The target was a rhodanese-related sulfurtransferase from Hymenobacter: MEILAWLQAWYVARCDGEWEFREGIKLLSVSNPGWSVEINVSDTPLEDARIPLTQFHQSATDWYGYFLEDALFVGSGDPAKLEIILQVFRSLIEDSLPVASSATGS

The starting antibody Fv, numbered sequentially along each chain, was: VH: EVKLQESGPGLVAPSQSLSITCTVSGFSLTDFDVNWVRQPPGKGLEWLGMIDVDGDTYYNSALKSRLSISKDNSKSQVFLKMNSLQTDDTARYYCARIIIIFFVPLSDYWGQGTSVTVSS VL: DIELTQSPASLAVSLGQRATISCRASKSVIIFRVNALFWYQQKPGQPPKLLIYLASYRDSGVPDRFWGSGSGTDFTLNIHPVEEEDAATYYCQHSDSTSSTFGAGTKLEIK

Folding the sequences together gives this model.
Amino acid sequence: MEILAWLQAWYVARCDGEWEFREGIKLLSVSNPGWSVEINVSDTPLEDARIPLTQFHQSATDWYGYFLEDALFVGSGDPAKLEIILQVFRSLIEDSLPVASSATGS
Amino acid sequence: EVKLQESGPGLVAPSQSLSITCTVSGFSLTDFDVNWVRQPPGKGLEWLGMIDVDGDTYYNSALKSRLSISKDNSKSQVFLKMNSLQTDDTARYYCARIIIIFFVPLSDYWGQGTSVTVSS
Amino acid sequence: DIELTQSPASLAVSLGQRATISCRASKSVIIFRVNALFWYQQKPGQPPKLLIYLASYRDSGVPDRFWGSGSGTDFTLNIHPVEEEDAATYYCQHSDSTSSTFGAGTKLEIK
């Protein structure tokens, strides 16, 4: 599934009449230039998770980073990094889901 | 290995101009911005300015009228020029590599600095 | 422009005790959810060395006994336990895309 379609489906699944009033997803272009990403993960398996700042810096024009704290996923990057930040978020969500095969009657 | 090394005149007379060269290795000036910082003897650090990968420059507002920063990417050199020197411009002058974390620039590698004395 | 006020200007701490160094910004240093504040160590005759970035993250190779905390305008650098090699001057710094400023420094002596 393409990342934008995945994000939209995830957002739809999160909308319950309350969650989306807490500024669910914010994607902003910034003047530095680059992208700022904030995604509310309250009421998800990630709500109490904590990921310290994780960053990649190859050059002044090739960098991104993210962290997860206080039920908020925060990512930032250069103008070409929006998709990779969203792919990181997708991976965190998908890894947090219960895996039916791993729950095999234990 | 990332290295920065400053080279300057050592002793300069008042009212003259200062020129310092920062020679870098282990990275390209097309990939990283560079800071200039000075430290008077026994005193704290003072930011002078920076040059970005595109050659745009930003300066300490208190010193801006006397400062000029430029670079030559092919020679891996950054240049600091300061006009109208006075004795309180006596300091150790540093260059430092800038990296960006969450849109915030910071200096991760510093040169050893070069000592400049402004005296008649 | 943001001003940074460090306190104390100097302190003397016994080996194994805690050193606490304060940095106060004239206005919030938060940029896109991160605190744009850094701590540097400078030993005599050496250039500054980055210790802490974004208020609380240790640079690579910095021992766990160095700890940064705070948010917005009020920040601290803690050293616990203090060791002989920690005798140095410590600077806080703020920067954004067009400017940078340093605190006046705090000299740590081991008594």

All structures and binding changes described here were predicted by computation, and none was observed in an experiment.

## Step 1: Three tyrosines

The first swaps were heavy-chain D31Y and F102Y with light-chain F32Y. D31 had touched target S59 and shared a backbone hydrogen bond with A60. F102, in CDR-H3, had covered target L53, G65 to F67 and V74 to S76, while light-chain F32 had rested on target V30.

Together the swaps seemed to diminish predicted affinity and were dropped. The pose changed: Y31 bonded to the backbone of target N32, Y102 covered less surface, and Y32 lost steady contact. With so much rearranged, no single swap could be blamed.

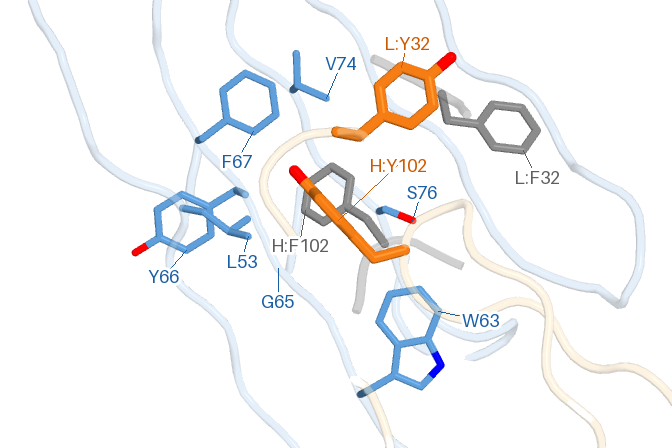
Heavy-chain F102Y and light-chain F32Y are shown with target L53, W63, F67 and V74, with old side chains gray, new ones orange and target residues blue. Each close-up shows one of several predicted models, with close polar atoms joined by dashes; the text follows the consensus of the predictions, so the two can differ.

## Step 2: Heavy-chain 33 and 105

Heavy-chain D33H replaced a residue that grazed target A60, and P105N one with no steady contact.

The pair likely made a looser binder in the model, so the starting sequence remained the working design. The pose shifted, leaving H33 brushing target S31 and N32, and N105 still without contact. Proline restricts the backbone, so losing it may have unsettled CDR-H3.

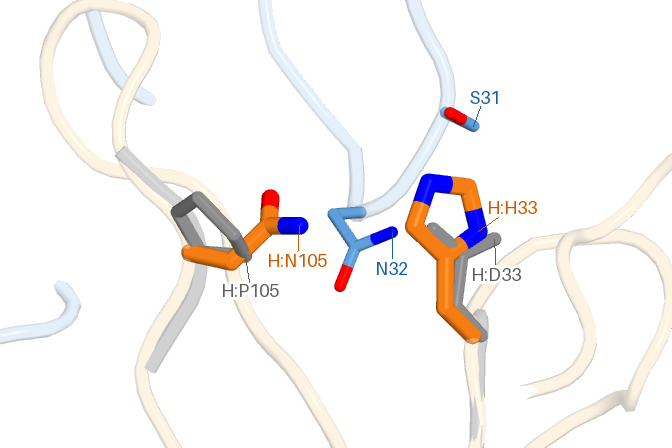
Heavy-chain D33H and P105N are shown with target S31 and N32, the old binder laid onto the new pose.

## Step 3: Heavy-chain 99 and 108, light-chain 32

Heavy-chain I99K and D108E came with light-chain F32Y. I99 had lain against target H57 and F32 against V30, while D108 had made no lasting contact.

This variant's computed binding was stronger, and it became the working design. K99 still met target H57, Y32 still met V30, and E108 stayed clear, so the contacts did not explain the gain.

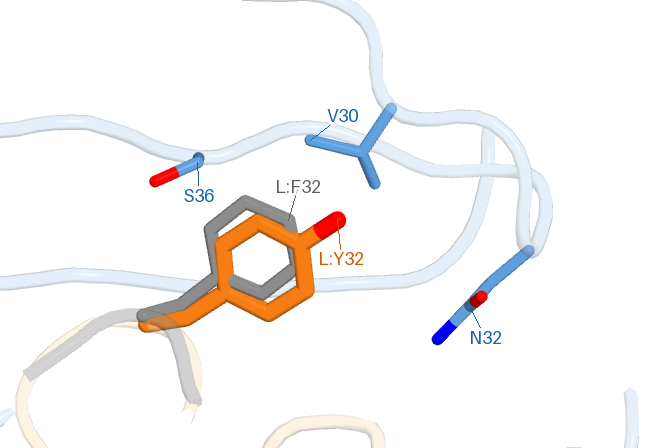
Light-chain F32Y is shown with target V30, N32 and S36.

## Step 4: Heavy-chain 33 and 104

Heavy-chain D33H returned, now with V104I. D33 had only skimmed target A60, and V104 had no regular partner.

With these made, binding was predicted to be better, and both were kept. H33 settled against target A60, which heavy-chain I100 ceased to touch, while I104 made no steady contact. A neutral ring may suit alanine better than a carboxylate does. D33H had fared differently in step 2, suggesting that its companions mattered.

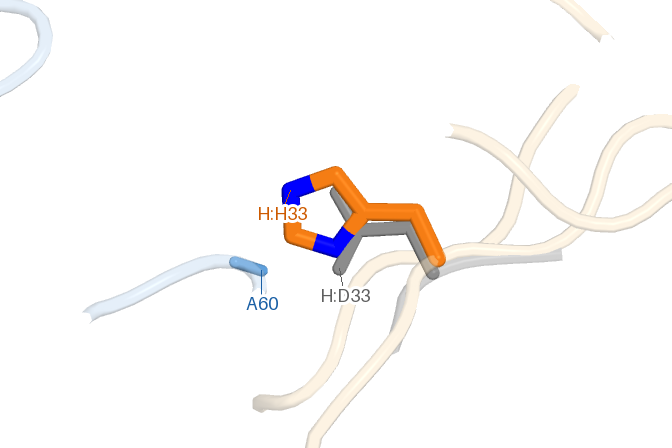
Heavy-chain D33H is shown with target A60.

## Step 5: Heavy-chain 99 and 103, light-chain 57

Heavy-chain K99W and F103L joined light-chain Y57H. K99 had touched target H57, and F103 had spanned target V30, N32, G34, W35, W63 and S76. Y57 had lain on target P52 and L53, hydrogen-bonding to the latter's backbone.

The modelled binder gripped the target worse and was set aside. W99 kept its contact, but L103 lost target G34 and W35 while gaining a backbone bond to N32. Light-chain H57 lost both P52 and the hydrogen bond. The smaller side chains probably lacked the necessary reach.

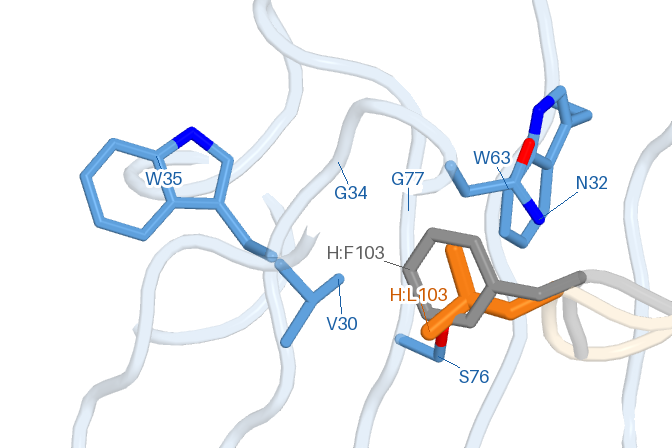
Heavy-chain F103L is shown with target V30, N32, G34, W35, W63 and S76.

## Step 6: Heavy-chain 99, 101 and 104

Heavy-chain K99Q, I101V and I104K all fell in CDR-H3. K99 had contacted target H57, I101 target Q55, and I104 nothing consistently.

Per the model, the trio probably lowered affinity sharply, and it was discarded. No reliable pose emerged. A new charge in this hydrophobic stretch may have disturbed the loop, though that remained a guess.

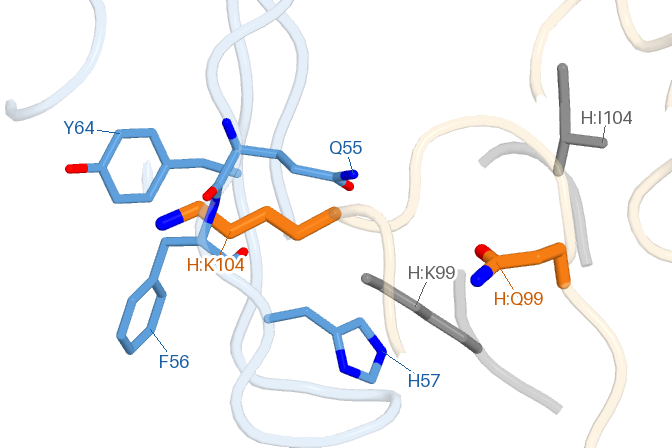
Heavy-chain I104K and K99Q are shown with target Q55, F56, H57 and Y64, the variant laid onto the earlier design's pose.

## Step 7: Heavy-chain 102, light-chain 97

Heavy-chain F102Y was paired with light-chain S97G. F102 had covered the patch around target F67 and V74, and S97 had grazed target N32.

The pair seemed to diminish predicted affinity greatly and was not kept. Y102 retained only target F67, V74 and S76, and G97 lost contact. Heavy-chain F103 gained a backbone bond to target N32, but light-chain Y57 left P52. A hydroxyl may be hard to accommodate on this largely nonpolar patch.

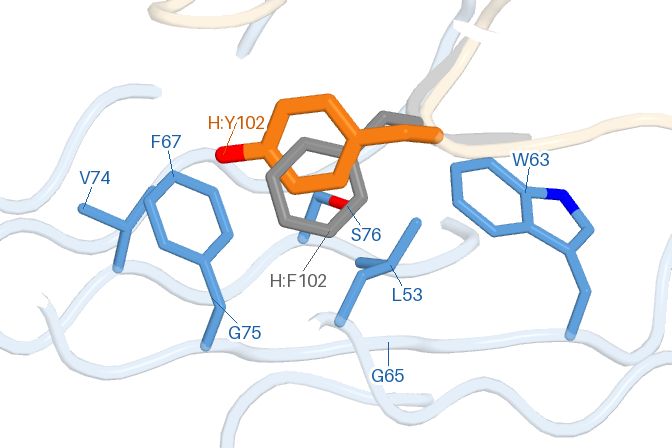
Heavy-chain F102Y is shown with target L53, G65, F67, V74 and S76.

## Step 8: Heavy-chain 102, light-chain 34

Heavy-chain F102N and light-chain V34T changed two residues that had both leaned on target F67.

They likely made a far looser binder in the model, and the working design stood. The complex could not be placed with confidence. Both swaps introduced polar groups, which plausibly suited the target's aromatic ring poorly.

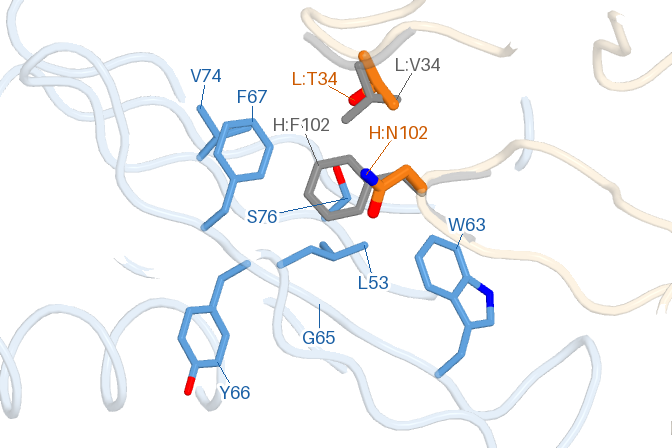
Heavy-chain F102N and light-chain V34T are shown with target L53, F67 and V74, the variant laid onto the earlier design's pose.

## Step 9: Heavy-chain 102 and light-chain 97 again

Heavy-chain F102Y, on the patch around target F67, now came with light-chain S97N, at the fringe near target N32.

Computed binding was much weaker than the working design's, and neither swap stayed. N97 hydrogen-bonded to target N32, but Y102 again held only F67, V74 and S76. The same shrunken footprint with different partners pointed toward the tyrosine, although it was never tested alone.

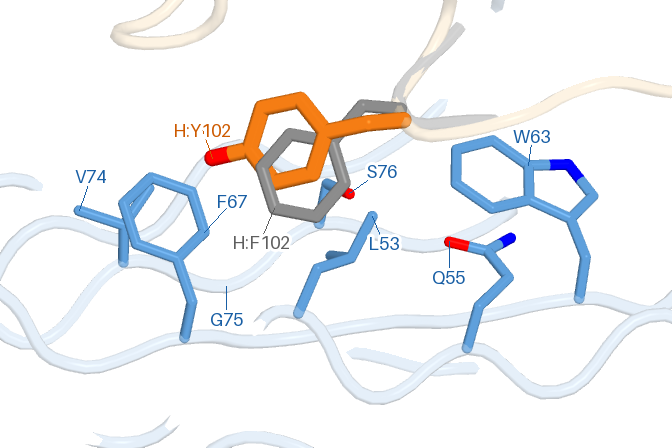
Heavy-chain F102Y is shown with target L53, Q55, F67, V74 and S76.

## Step 10: Position 32 of both chains

Heavy-chain F32L replaced a ring lying on target H57 and S59, while light-chain Y32F restored the starting residue beside target V30.

With both made, binding was expected to be poorer, so they were dropped. Light-chain F32 kept V30, but heavy-chain L32 reached only S59. Leucine probably could not replace the ring's contact with histidine, though the missing light-chain hydroxyl might also have counted.

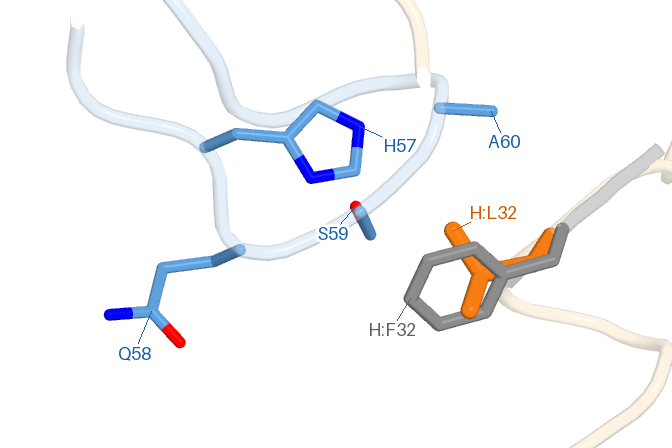
Heavy-chain F32L is shown with target H57, Q58, S59 and A60.

## Step 11: Heavy-chain 100, light-chain 53

Heavy-chain I100W came with light-chain Y53L. I100 had touched target W63 and hydrogen-bonded through its backbone to H57, while the framework residue Y53 had brushed target L53 and Q55.

The predicted grip was worse, and the variant was abandoned. W100 kept the old contacts, added packing on target N32, H57 and A60, and bonded to A60's backbone. Light-chain L53 and L54 met target L53. However, heavy-chain I101 left target Q55, and light-chain Y57 traded its bond to target L53 for one to E69. The bulky ring may have won contacts at its neighbors' expense.

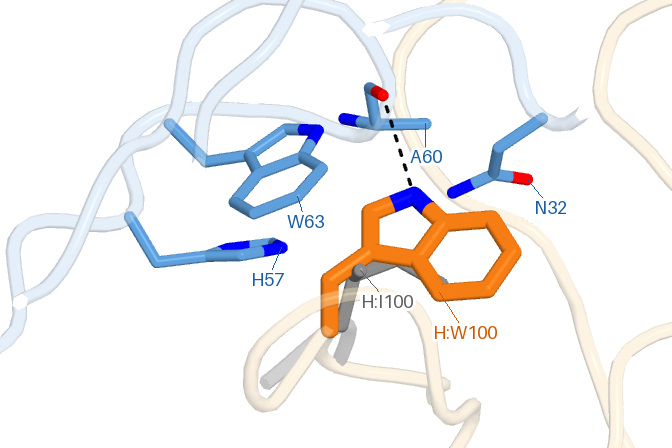
Heavy-chain I100W is shown with target N32, H57, A60 and W63.

## Step 12: Heavy-chain 100, light-chain 34

Heavy-chain I100F and light-chain V34L enlarged residues that had met target H57 and W63, and target F67, respectively.

Per the model, they probably lowered affinity steeply, and neither was retained. F100 lost W63, and its backbone bond moved to target Q55. L34 kept F67, but light-chain Y57 slipped off target P52. As in step 11, extra bulk may have displaced nearby contacts.

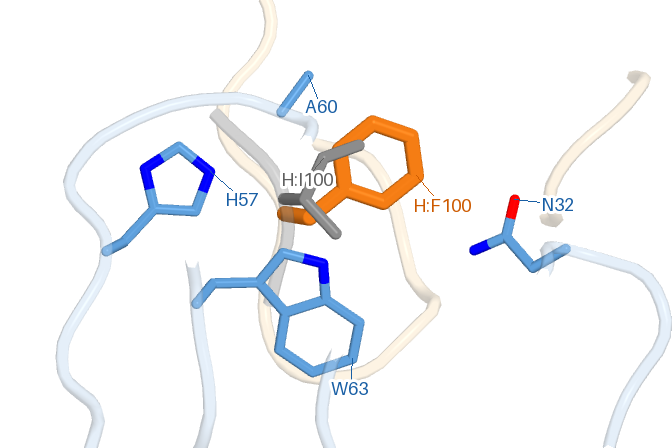
Heavy-chain I100F is shown with target N32, H57, A60 and W63.

## Step 13: Heavy-chain 102 and 103

Heavy-chain F102R and F103K replaced the rings that had covered the target from L53 and F67 across to V30 and W35.

Predicted affinity seemed to fall drastically, and the swaps were rejected. No trustworthy pose was found. Burying two positive charges against a largely nonpolar surface would probably have been costly.

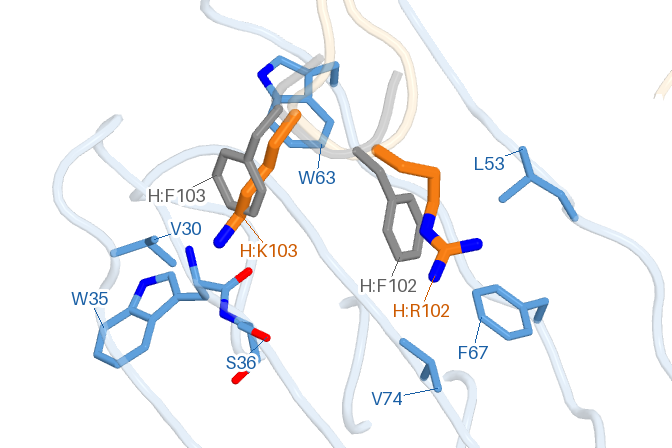
Heavy-chain F102R and F103K are shown with target V30, W35, L53, W63, F67 and V74, the variant laid onto the earlier design's pose.

## Step 14: Heavy-chain 99, light-chain 33 and 54

Heavy-chain K99N accompanied light-chain R33Y and L54Y. K99 had touched target H57, and L54 had grazed target L53. R33 had lain on target L72 and V74 and formed a salt bridge with E38, despite the like charge of nearby K26.

The set likely made a much looser binder in the model and was not adopted. N99 kept H57, Y54 packed on target L53, and Y33 hydrogen-bonded to E38. Heavy-chain I101 gained target H57, but I100 lost W63 and light-chain V34 lost F67. A neutral hydrogen bond may have been a poor substitute for the salt bridge.

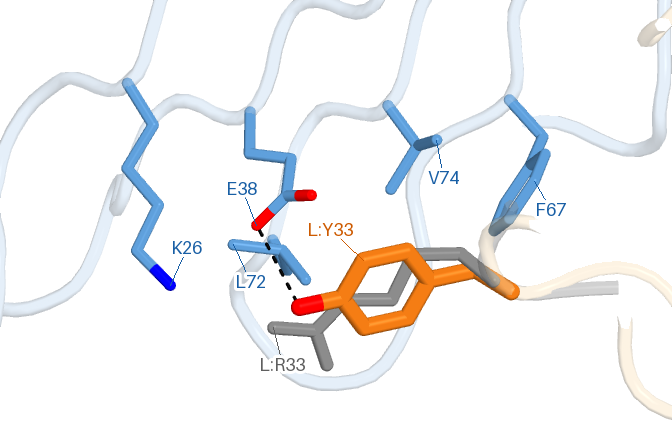
Light-chain R33Y is shown with target K26, E38, F67, L72 and V74.

## Step 15: Heavy-chain 53, light-chain 31

Heavy-chain V53I came with light-chain I31Q. V53, in CDR-H2, had skimmed target A60 and T61, while I31 had no steady contact.

This variant's computed binding was stronger, and it became the working design. I53 packed against A60, and Q31 stayed off the target. The extra carbon may have closed a small gap, though glutamine's contribution could not be separated.

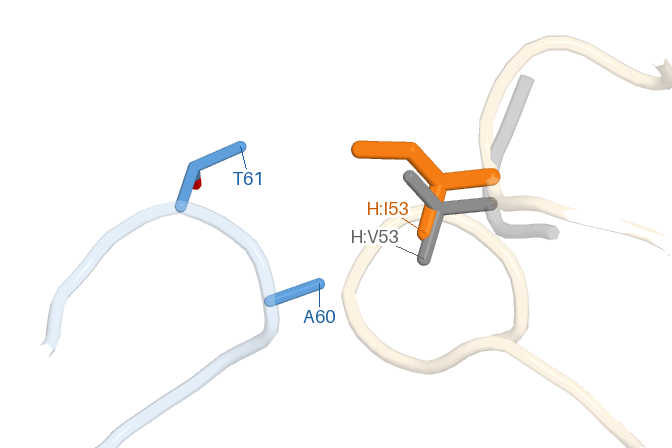
Heavy-chain V53I is shown with target A60 and T61.

## Step 16: Heavy-chain 31 and 99

Heavy-chain D31S and K99Y altered residues that had met target S59 and A60, and target H57, respectively.

With these made, binding was predicted to be far poorer, and the working design was unchanged. The pose was too uncertain to reveal which swap mattered.

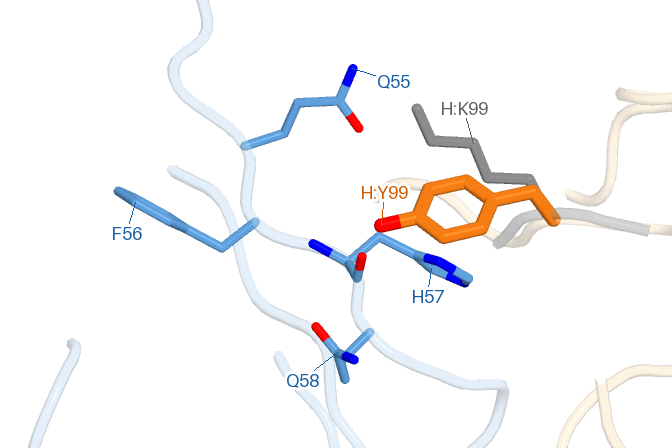
Heavy-chain K99Y is shown with target Q55, F56, H57 and Q58, the variant laid onto the earlier design's pose.

## What the predictions favored

The best design came from step 15, with a confidently modelled interface and far better predicted binding than the start. It carried heavy-chain D33H, V53I, I99K, V104I and D108E, and light-chain I31Q and F32Y: VH: EVKLQESGPGLVAPSQSLSITCTVSGFSLTDFHVNWVRQPPGKGLEWLGMIDIDGDTYYNSALKSRLSISKDNSKSQVFLKMNSLQTDDTARYYCARIKIIFFIPLSEYWGQGTSVTVSS VL: DIELTQSPASLAVSLGQRATISCRASKSVIQYRVNALFWYQQKPGQPPKLLIYLASYRDSGVPDRFWGSGSGTDFTLNIHPVEEEDAATYYCQHSDSTSSTFGAGTKLEIK

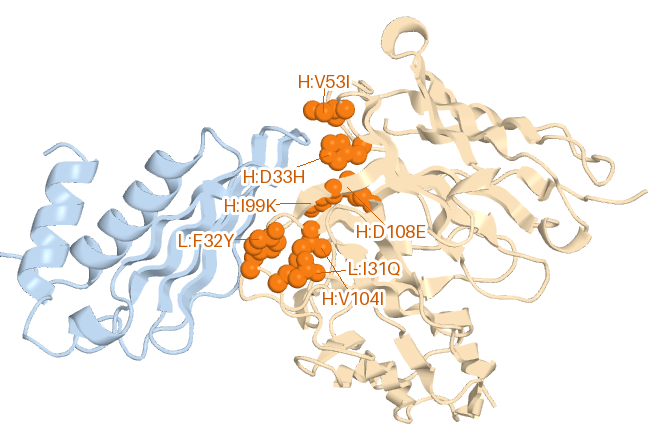
The final complex is shown with the target pale blue, the binder pale orange and side chains differing from the start as orange spheres.

The predictions favored phenylalanines at heavy-chain 102 and 103, covering the target's surface around L53, F67, V74, V30, W35 and W63. Beside them, they favored isoleucine at heavy-chain 100, lysine at 99 and phenylalanine at 32 near target H57, with D31, H33 and I53 around target A60. On the light chain, they favored R33 paired with target E38, a small nonpolar V34 on target F67, and tyrosines at 32, 53 and 57, the last bonded to the backbone of target L53.

Since swaps always came in groups, each preference remained an inference. The predictions argued against polar or charged groups at heavy-chain 102 and 103, even tyrosine's hydroxyl at 102, and against aromatic bulk at 100, shrinking the contacting rings or giving up the salt bridge. They favored leaving the aromatic core intact and adjusting its edges.